A minibinder against a Methanofollis Fic-like protein

The surface this binder covers runs from a helical stretch, carrying an exposed tyrosine among charged side chains, to a proline-rich loop. It belongs to a Methanofollis protein annotated as containing a Fic-like (filamentation induced by cAMP) C-terminal domain. Every structure and binding effect described here is computed, not measured.

The target sequence: MYLAEPLTIDAARGATEQVTEQVTEQVRRFLLCLTSGPLGRQEAMHCPGLSHRPTFLYDYLQPAIRAGFAGMTRPDAPTSPTQKYRLTAKGRAVIAAEGEK

The starting binder, 80 residues long: MEMPEREDYESAEDFFNAMIEYIKYLLQNGPRDLSKEEINELYMNIVAFGPDDEELPPPKTVEELVFYAEYFEAYEKENQ

Predicted complex (target, then binder):
Amino acid sequence: MYLAEPLTIDAARGATEQVTEQVTEQVRRFLLCLTSGPLGRQEAMHCPGLSHRPTFLYDYLQPAIRAGFAGMTRPDAPTSPTQKYRLTAKGRAVIAAEGEK
Amino acid sequence: MEMPEREDYESAEDFFNAMIEYIKYLLQNGPRDLSKEEINELYMNIVAFGPDDEELPPPKTVEELVFYAEYFEAYEKENQ
Repeated sequence: MYLAEPLTIDAARGATEQVTEQVTEQVRRFLLCLTSGPLGRQEAMHCPGLSHRPTFLYDYLQPAIRAGFAGMTRPDAPTSPTQKYRLTAKGRAVIAAEGEK
Repeated sequence: MEMPEREDYESAEDFFNAMIEYIKYLLQNGPRDLSKEEINELYMNIVAFGPDDEELPPPKTVEELVFYAEYFEAYEKENQ
């Protein structure tokens, strides 16, 4: 598909860079915690070393969910005490691409 | 008034306060029939400073969301 942007020739390089579009180091650390299975709310915050809930929610969890790397097991009840967060196939792929580091 | 974005605020508290004001604005001036997904996203942005040891039913309407916003705003002030 031809893009209308002035960087049409560079679209292939841009798409490659977007395929390697990296999560922040913070989000990557969180995603690694999910590799062993879904985590509950407290475990999901504590595994990457956090204790400040607003920081975890705003800068780790929500970016991971928006990017499609993580998902909720109970999406209809976002604050349920039985809520868990799991790694998606997209999240596994992005971690696997960086697993050699 | 547009929805605040996290990247436009230096502190989590400033973003929270901006989200509270946006939610109050929606009750007065915005649509009342937001989707479930839209309400849940707004709710997740204010629950960050609310109580974390209570089972609160998620809001289903803008009116309920504003009730929670006011509750969480008061809670945050009490616990500073």

At the outset, the binder's second helix and the following loop lie across the target's R53, P54, L57 and Y58 and reach P78 and T79 in its loop. Each mutant is compared with the reference, the best design up to that point. Replacements are always in the binder.

We begin with E76Y, in the third helix, where the glutamate has no steady contact with the target. The predicted effect on affinity is beneficial, and this mutant becomes the reference. The tyrosine finds no steady partner either, so the contacts do not explain the gain.

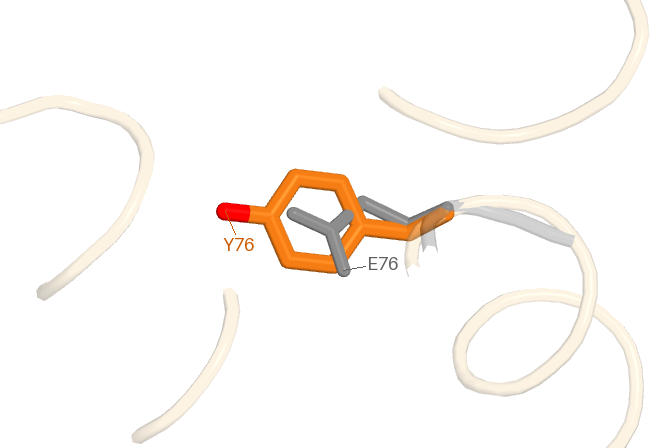
E76Y with the old binder laid onto the new pose, the old side chain gray and the new one orange; target residues, blue in these close-ups, are too distant to be drawn. In every panel, a dashed line is a polar contact in that particular model; a bond that most other predictions lack is treated as absent in the text.

M3K/P31I changes two loop residues that do not engage the target. With these present, modelled binding appears unaffected, and the reference stays. Neither new side chain engages it either.

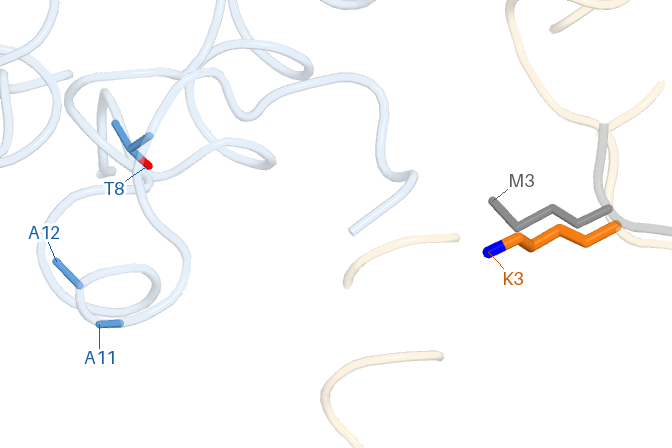
M3K with the target's T8, A11 and A12.

R6Q/L34T/A48G alters three loop positions. R6 lies against the target's Y58 and forms a salt bridge with D59, while L34 has no target partner. A48 makes a backbone hydrogen bond to the target's R53 and nestles among P54, L57 and Y58. If these replacements are introduced, binding is expected to weaken greatly. No reliable pose emerges. Losing the charge pair is one plausible cause, but the three changes cannot be separated.

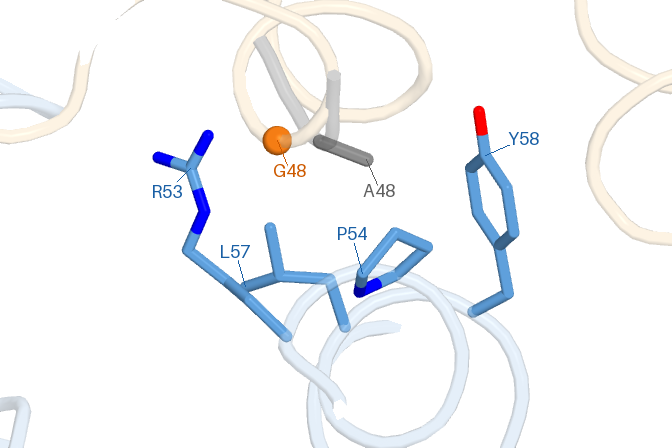
A48G laid onto the earlier design's pose, with the target's R53, P54, L57 and Y58.

M3K/A48P pairs the peripheral lysine with another replacement of the alanine bonded to the target's R53. In this mutant the predicted interaction is weakened. The pose shifts, and the proline still touches the target's L57 and Y58 but loses P54 and the bond to R53. M3K seemed harmless before, so I suspect proline's constrained backbone suits this loop poorly.

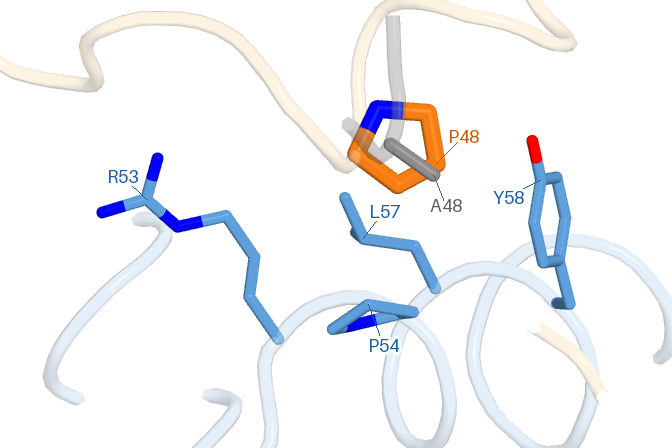
A48P with the target's R53, P54, L57 and Y58.

R6T/E41Q replaces the arginine paired with the target's D59 and a second-helix glutamate that, in this reference, only grazes the target's R66. The computed effect on affinity is severely detrimental. The binder cannot be placed with confidence, and again a neutral residue at position 6 is among the suspects.

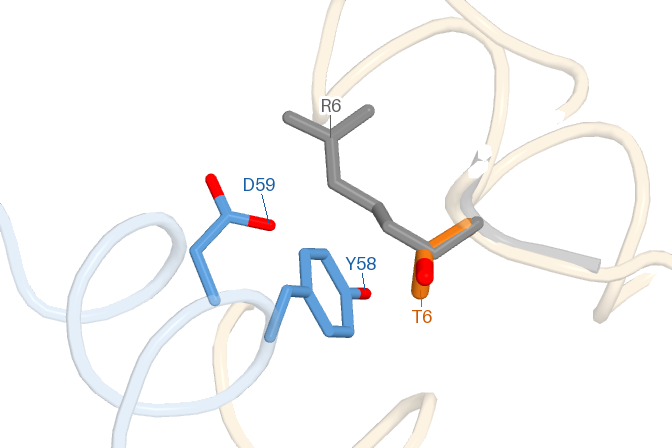
R6T laid onto the earlier design's pose, with the target's Y58 and D59.

R6K/E41Y changes the same two residues, facing the target's D59 and R66. Here predicted binding appears about the same, and the reference is kept. The lysine preserves the salt bridge and the contact with the target's Y58, suggesting that either basic side chain can serve. Y41 rests against the target's Q62 and R66 and hydrogen-bonds to both, without a net gain for the mutant.

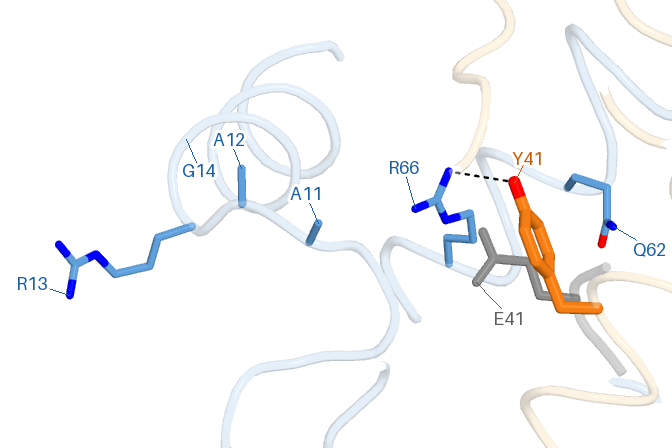
E41Y with target residues including Q62 and R66.

Y22N replaces a first-helix tyrosine with no steady target contact. If it is introduced, binding is predicted to fall sharply. There is no trustworthy pose to inspect. Perhaps the ring supports the binder's own fold, and asparagine, small and a poor helix former, cannot.

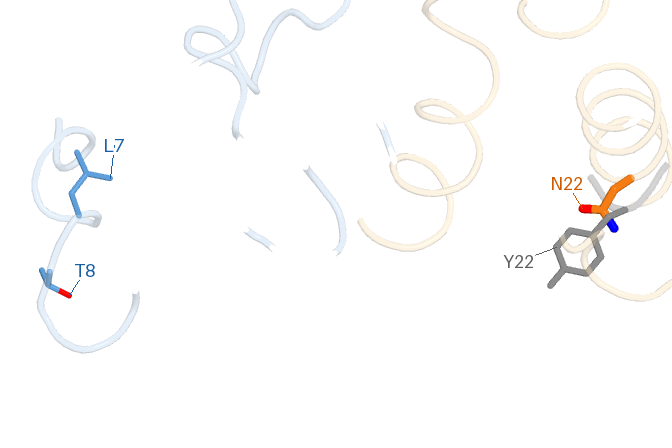
Y22N with the target's L7 and T8.

N40R/Y43F lies in the second helix, where N40 brushes the target's P75 and P78 and Y43 leans on T79. In this mutant the modelled interaction is strengthened, and it becomes the reference. R40 hydrogen-bonds to the backbone of the target's P75, and F43 covers both P78 and T79. A long donor reaching a backbone carbonyl and a nonpolar ring against proline both make sense, though neither is tested alone. The pose also shifts, bringing the binder's E13 to the target's H52 and its F16 to Y58.

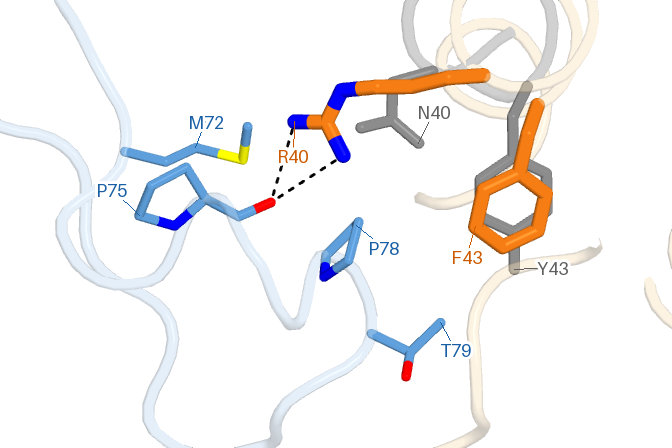
Y43F and N40R with the target's M72, P75, P78 and T79.

F16L/R40L/Y76D replaces the ring against the target's Y58, the arginine bonded to P75, and the tyrosine that by now rests on P54. The predicted effect on affinity is strongly detrimental. L16 still touches the target's Y58 and adds P54, but L40 scarcely reaches P78 and D76 contacts nothing steadily. Leucine's side chain cannot hydrogen-bond and aspartate is a poor partner for proline, so either could contribute.

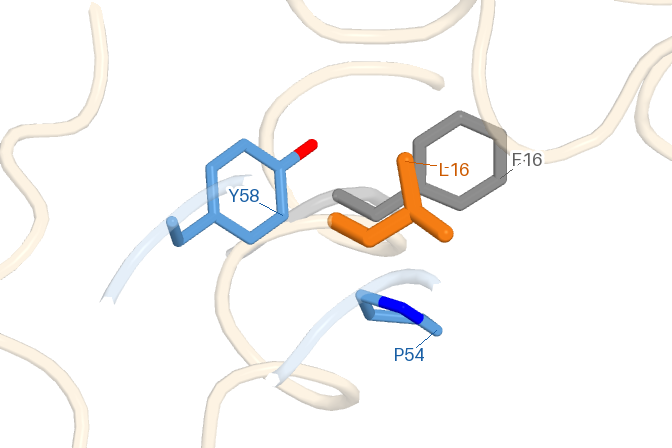
F16L with the target's P54 and Y58.

L56Y changes a loop leucine that lies against the target's T79 and bonds to it through the backbone. In its presence, computed binding appears much diminished. The tyrosine keeps both interactions, so the local contacts offer no explanation. Elsewhere, the binder's E41 loses a salt bridge with the target's R66, and M44 a backbone bond to Q62.

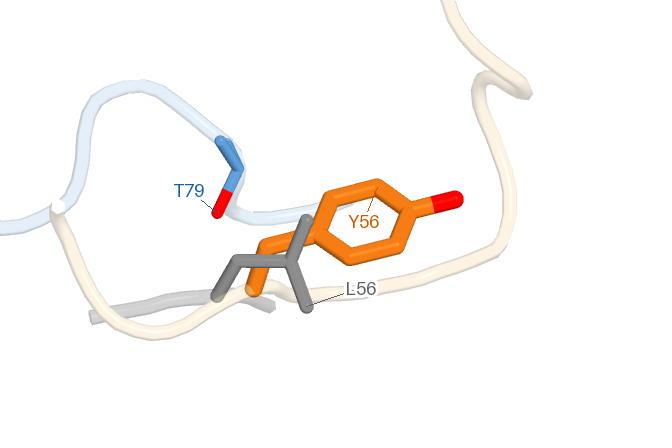
L56Y with the target's T79.

In M44N/F49M, the second-helix methionine has that bond to the target's Q62 and touches M72 and P78, while the loop phenylalanine spans R53, P54, L57 and Y58. If both are replaced, binding is expected to weaken. M49 keeps the same neighbours and adds a backbone bond to the target's R53, whereas N44 makes only glancing contacts. The short polar side chain at a nonpolar patch is the likelier cause, though it is not isolated.

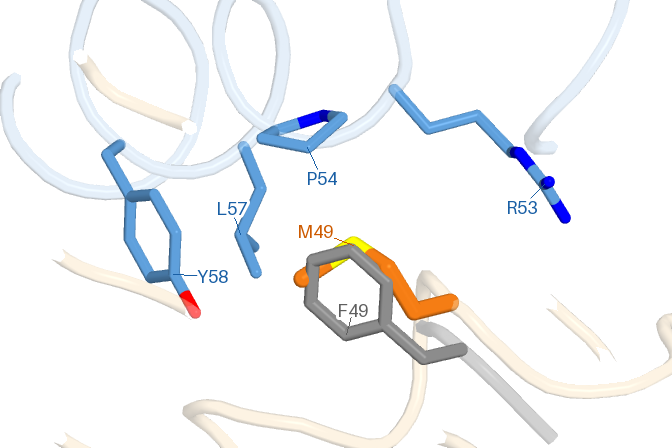
F49M with the target's R53, P54, L57 and Y58.

E13T/N45T/G50D replaces the glutamate bonded to the target's H52, a second-helix asparagine with a backbone bond to Y58, and a loop glycine just within reach of R53. In this mutant the predicted interaction is greatly weakened. No convincing pose is found. Two branched threonines in helices, or the loss of glycine's flexibility, might be responsible.

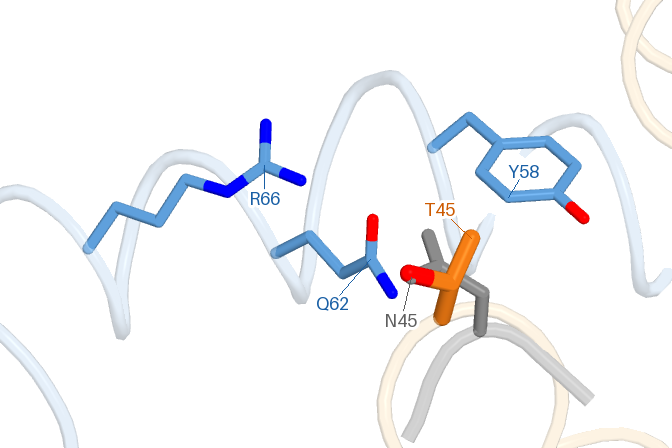
N45T with the target's Y58, Q62 and R66.

R6Y replaces only the arginine that forms the salt bridge with the target's D59. The modelled effect on affinity is heavily detrimental. The tyrosine touches the target's Y58 and D59 and even hydrogen-bonds to the aspartate, but cannot pair charges with it. Together with the glutamine, threonine and lysine mutants, this suggests that position 6 needs a positive charge.

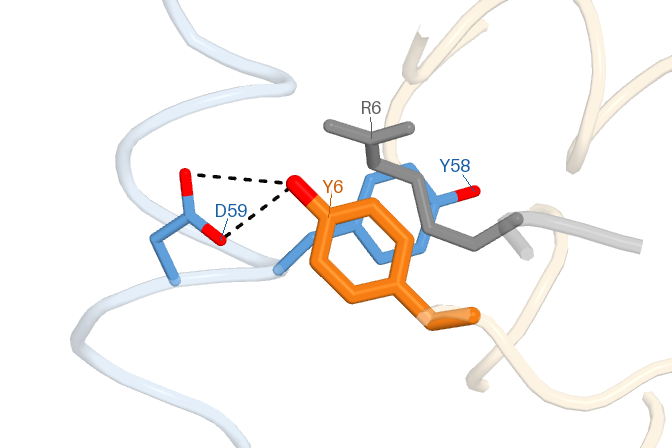
R6Y with the target's Y58 and D59.

E13D/A48G/L56Y changes the residues bonded to the target's H52, R53 and T79, respectively; the alanine also touches L57. With all three present, predicted binding appears enhanced, and this becomes the reference. Those hydrogen bonds all survive, while G48 gives up the contact with L57. The contacts do not explain the gain. L56Y alone was costly and A48G appeared in a much poorer mutant, so their effects seem to depend on context.

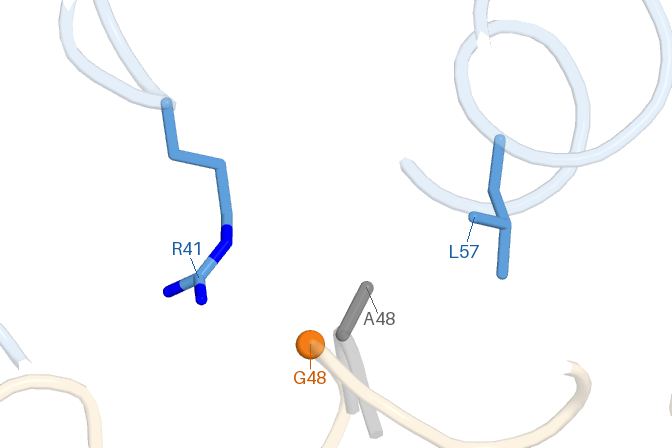
A48G with the target's R41 and L57.

In N45V/D52S/Y56E, N45 bonds to the target's Y58 and Q62, the loop residue D52 forms salt bridges with R41 and R53, and Y56 sits on T79. If these replacements are made, binding is predicted to weaken markedly. V45 loses the bond to the target's Q62, S52 merely touches R41, and E56 retains the T79 contacts. Taking the acid away from the arginines is a plausible cost, though not separable from the rest.

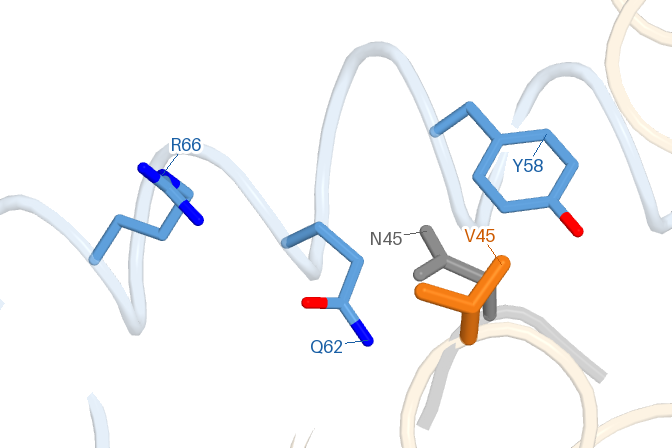
N45V with the target's Y58, Q62 and R66.

R40N/G48A restores two starting residues, replacing the arginine bonded to the target's P75 and the glycine bonded to R53. In this mutant the computed interaction is much weakened. A48 keeps its bond and regains the target's L57, but N40 falls short of P75 and only skims P78. The result echoes the mutant containing R40L, although the alanine may share responsibility.

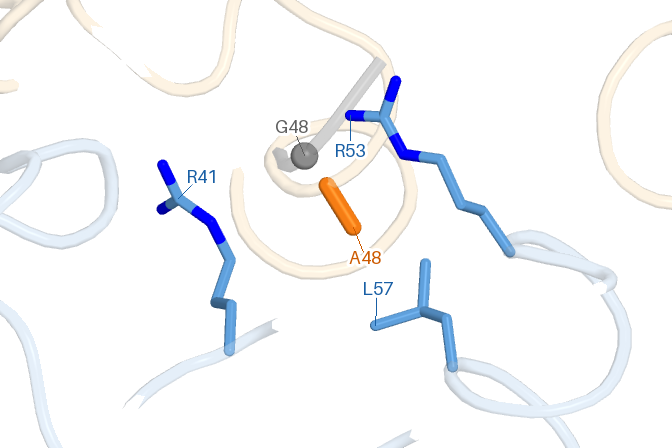
G48A with the target's R41, R53 and L57.

The best design overall therefore carries E13D/N40R/Y43F/A48G/L56Y/E76Y. It has a confidently modelled interface and is predicted to bind far better than the start.

Its sequence: MEMPEREDYESADDFFNAMIEYIKYLLQNGPRDLSKEEIRELFMNIVGFGPDDEEYPPPKTVEELVFYAEYFEAYYKENQ

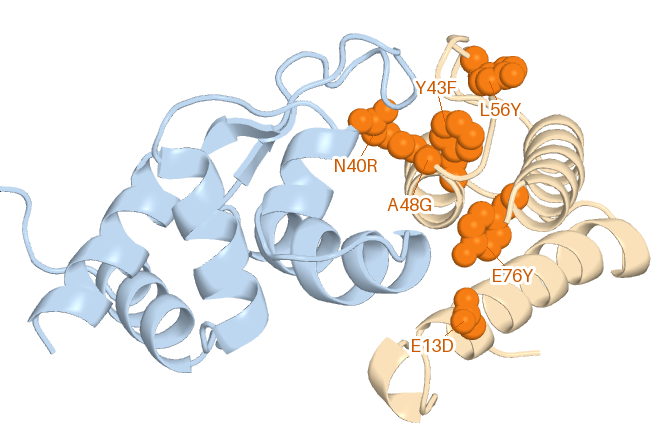
The whole final complex, with the target pale blue, the binder pale orange and side chains that differ from the start as orange spheres.

Against this target, the predictions most clearly favor a positive charge at binder position 6, opposite the target's D59. Mostly on the evidence of combined replacements, they also favor an acid at 52 for the target's R41 and R53, an acid at 13 for H52, asparagine at 45 for Q62, and arginine at 40 to reach the P75 backbone. The nonpolar interface is carried by binder F15, F16 and F49 around the target's Y58, F43 and M44 against P78, and Y76 over P54. Glycine at 48 and tyrosine at 56 are favored in combination with D13, and should not be assumed to help separately. The predictions argue against a neutral residue at 6, proline at 48, a short polar side chain at 44, and asparagine in place of Y22, even though that tyrosine makes no steady contact with the target.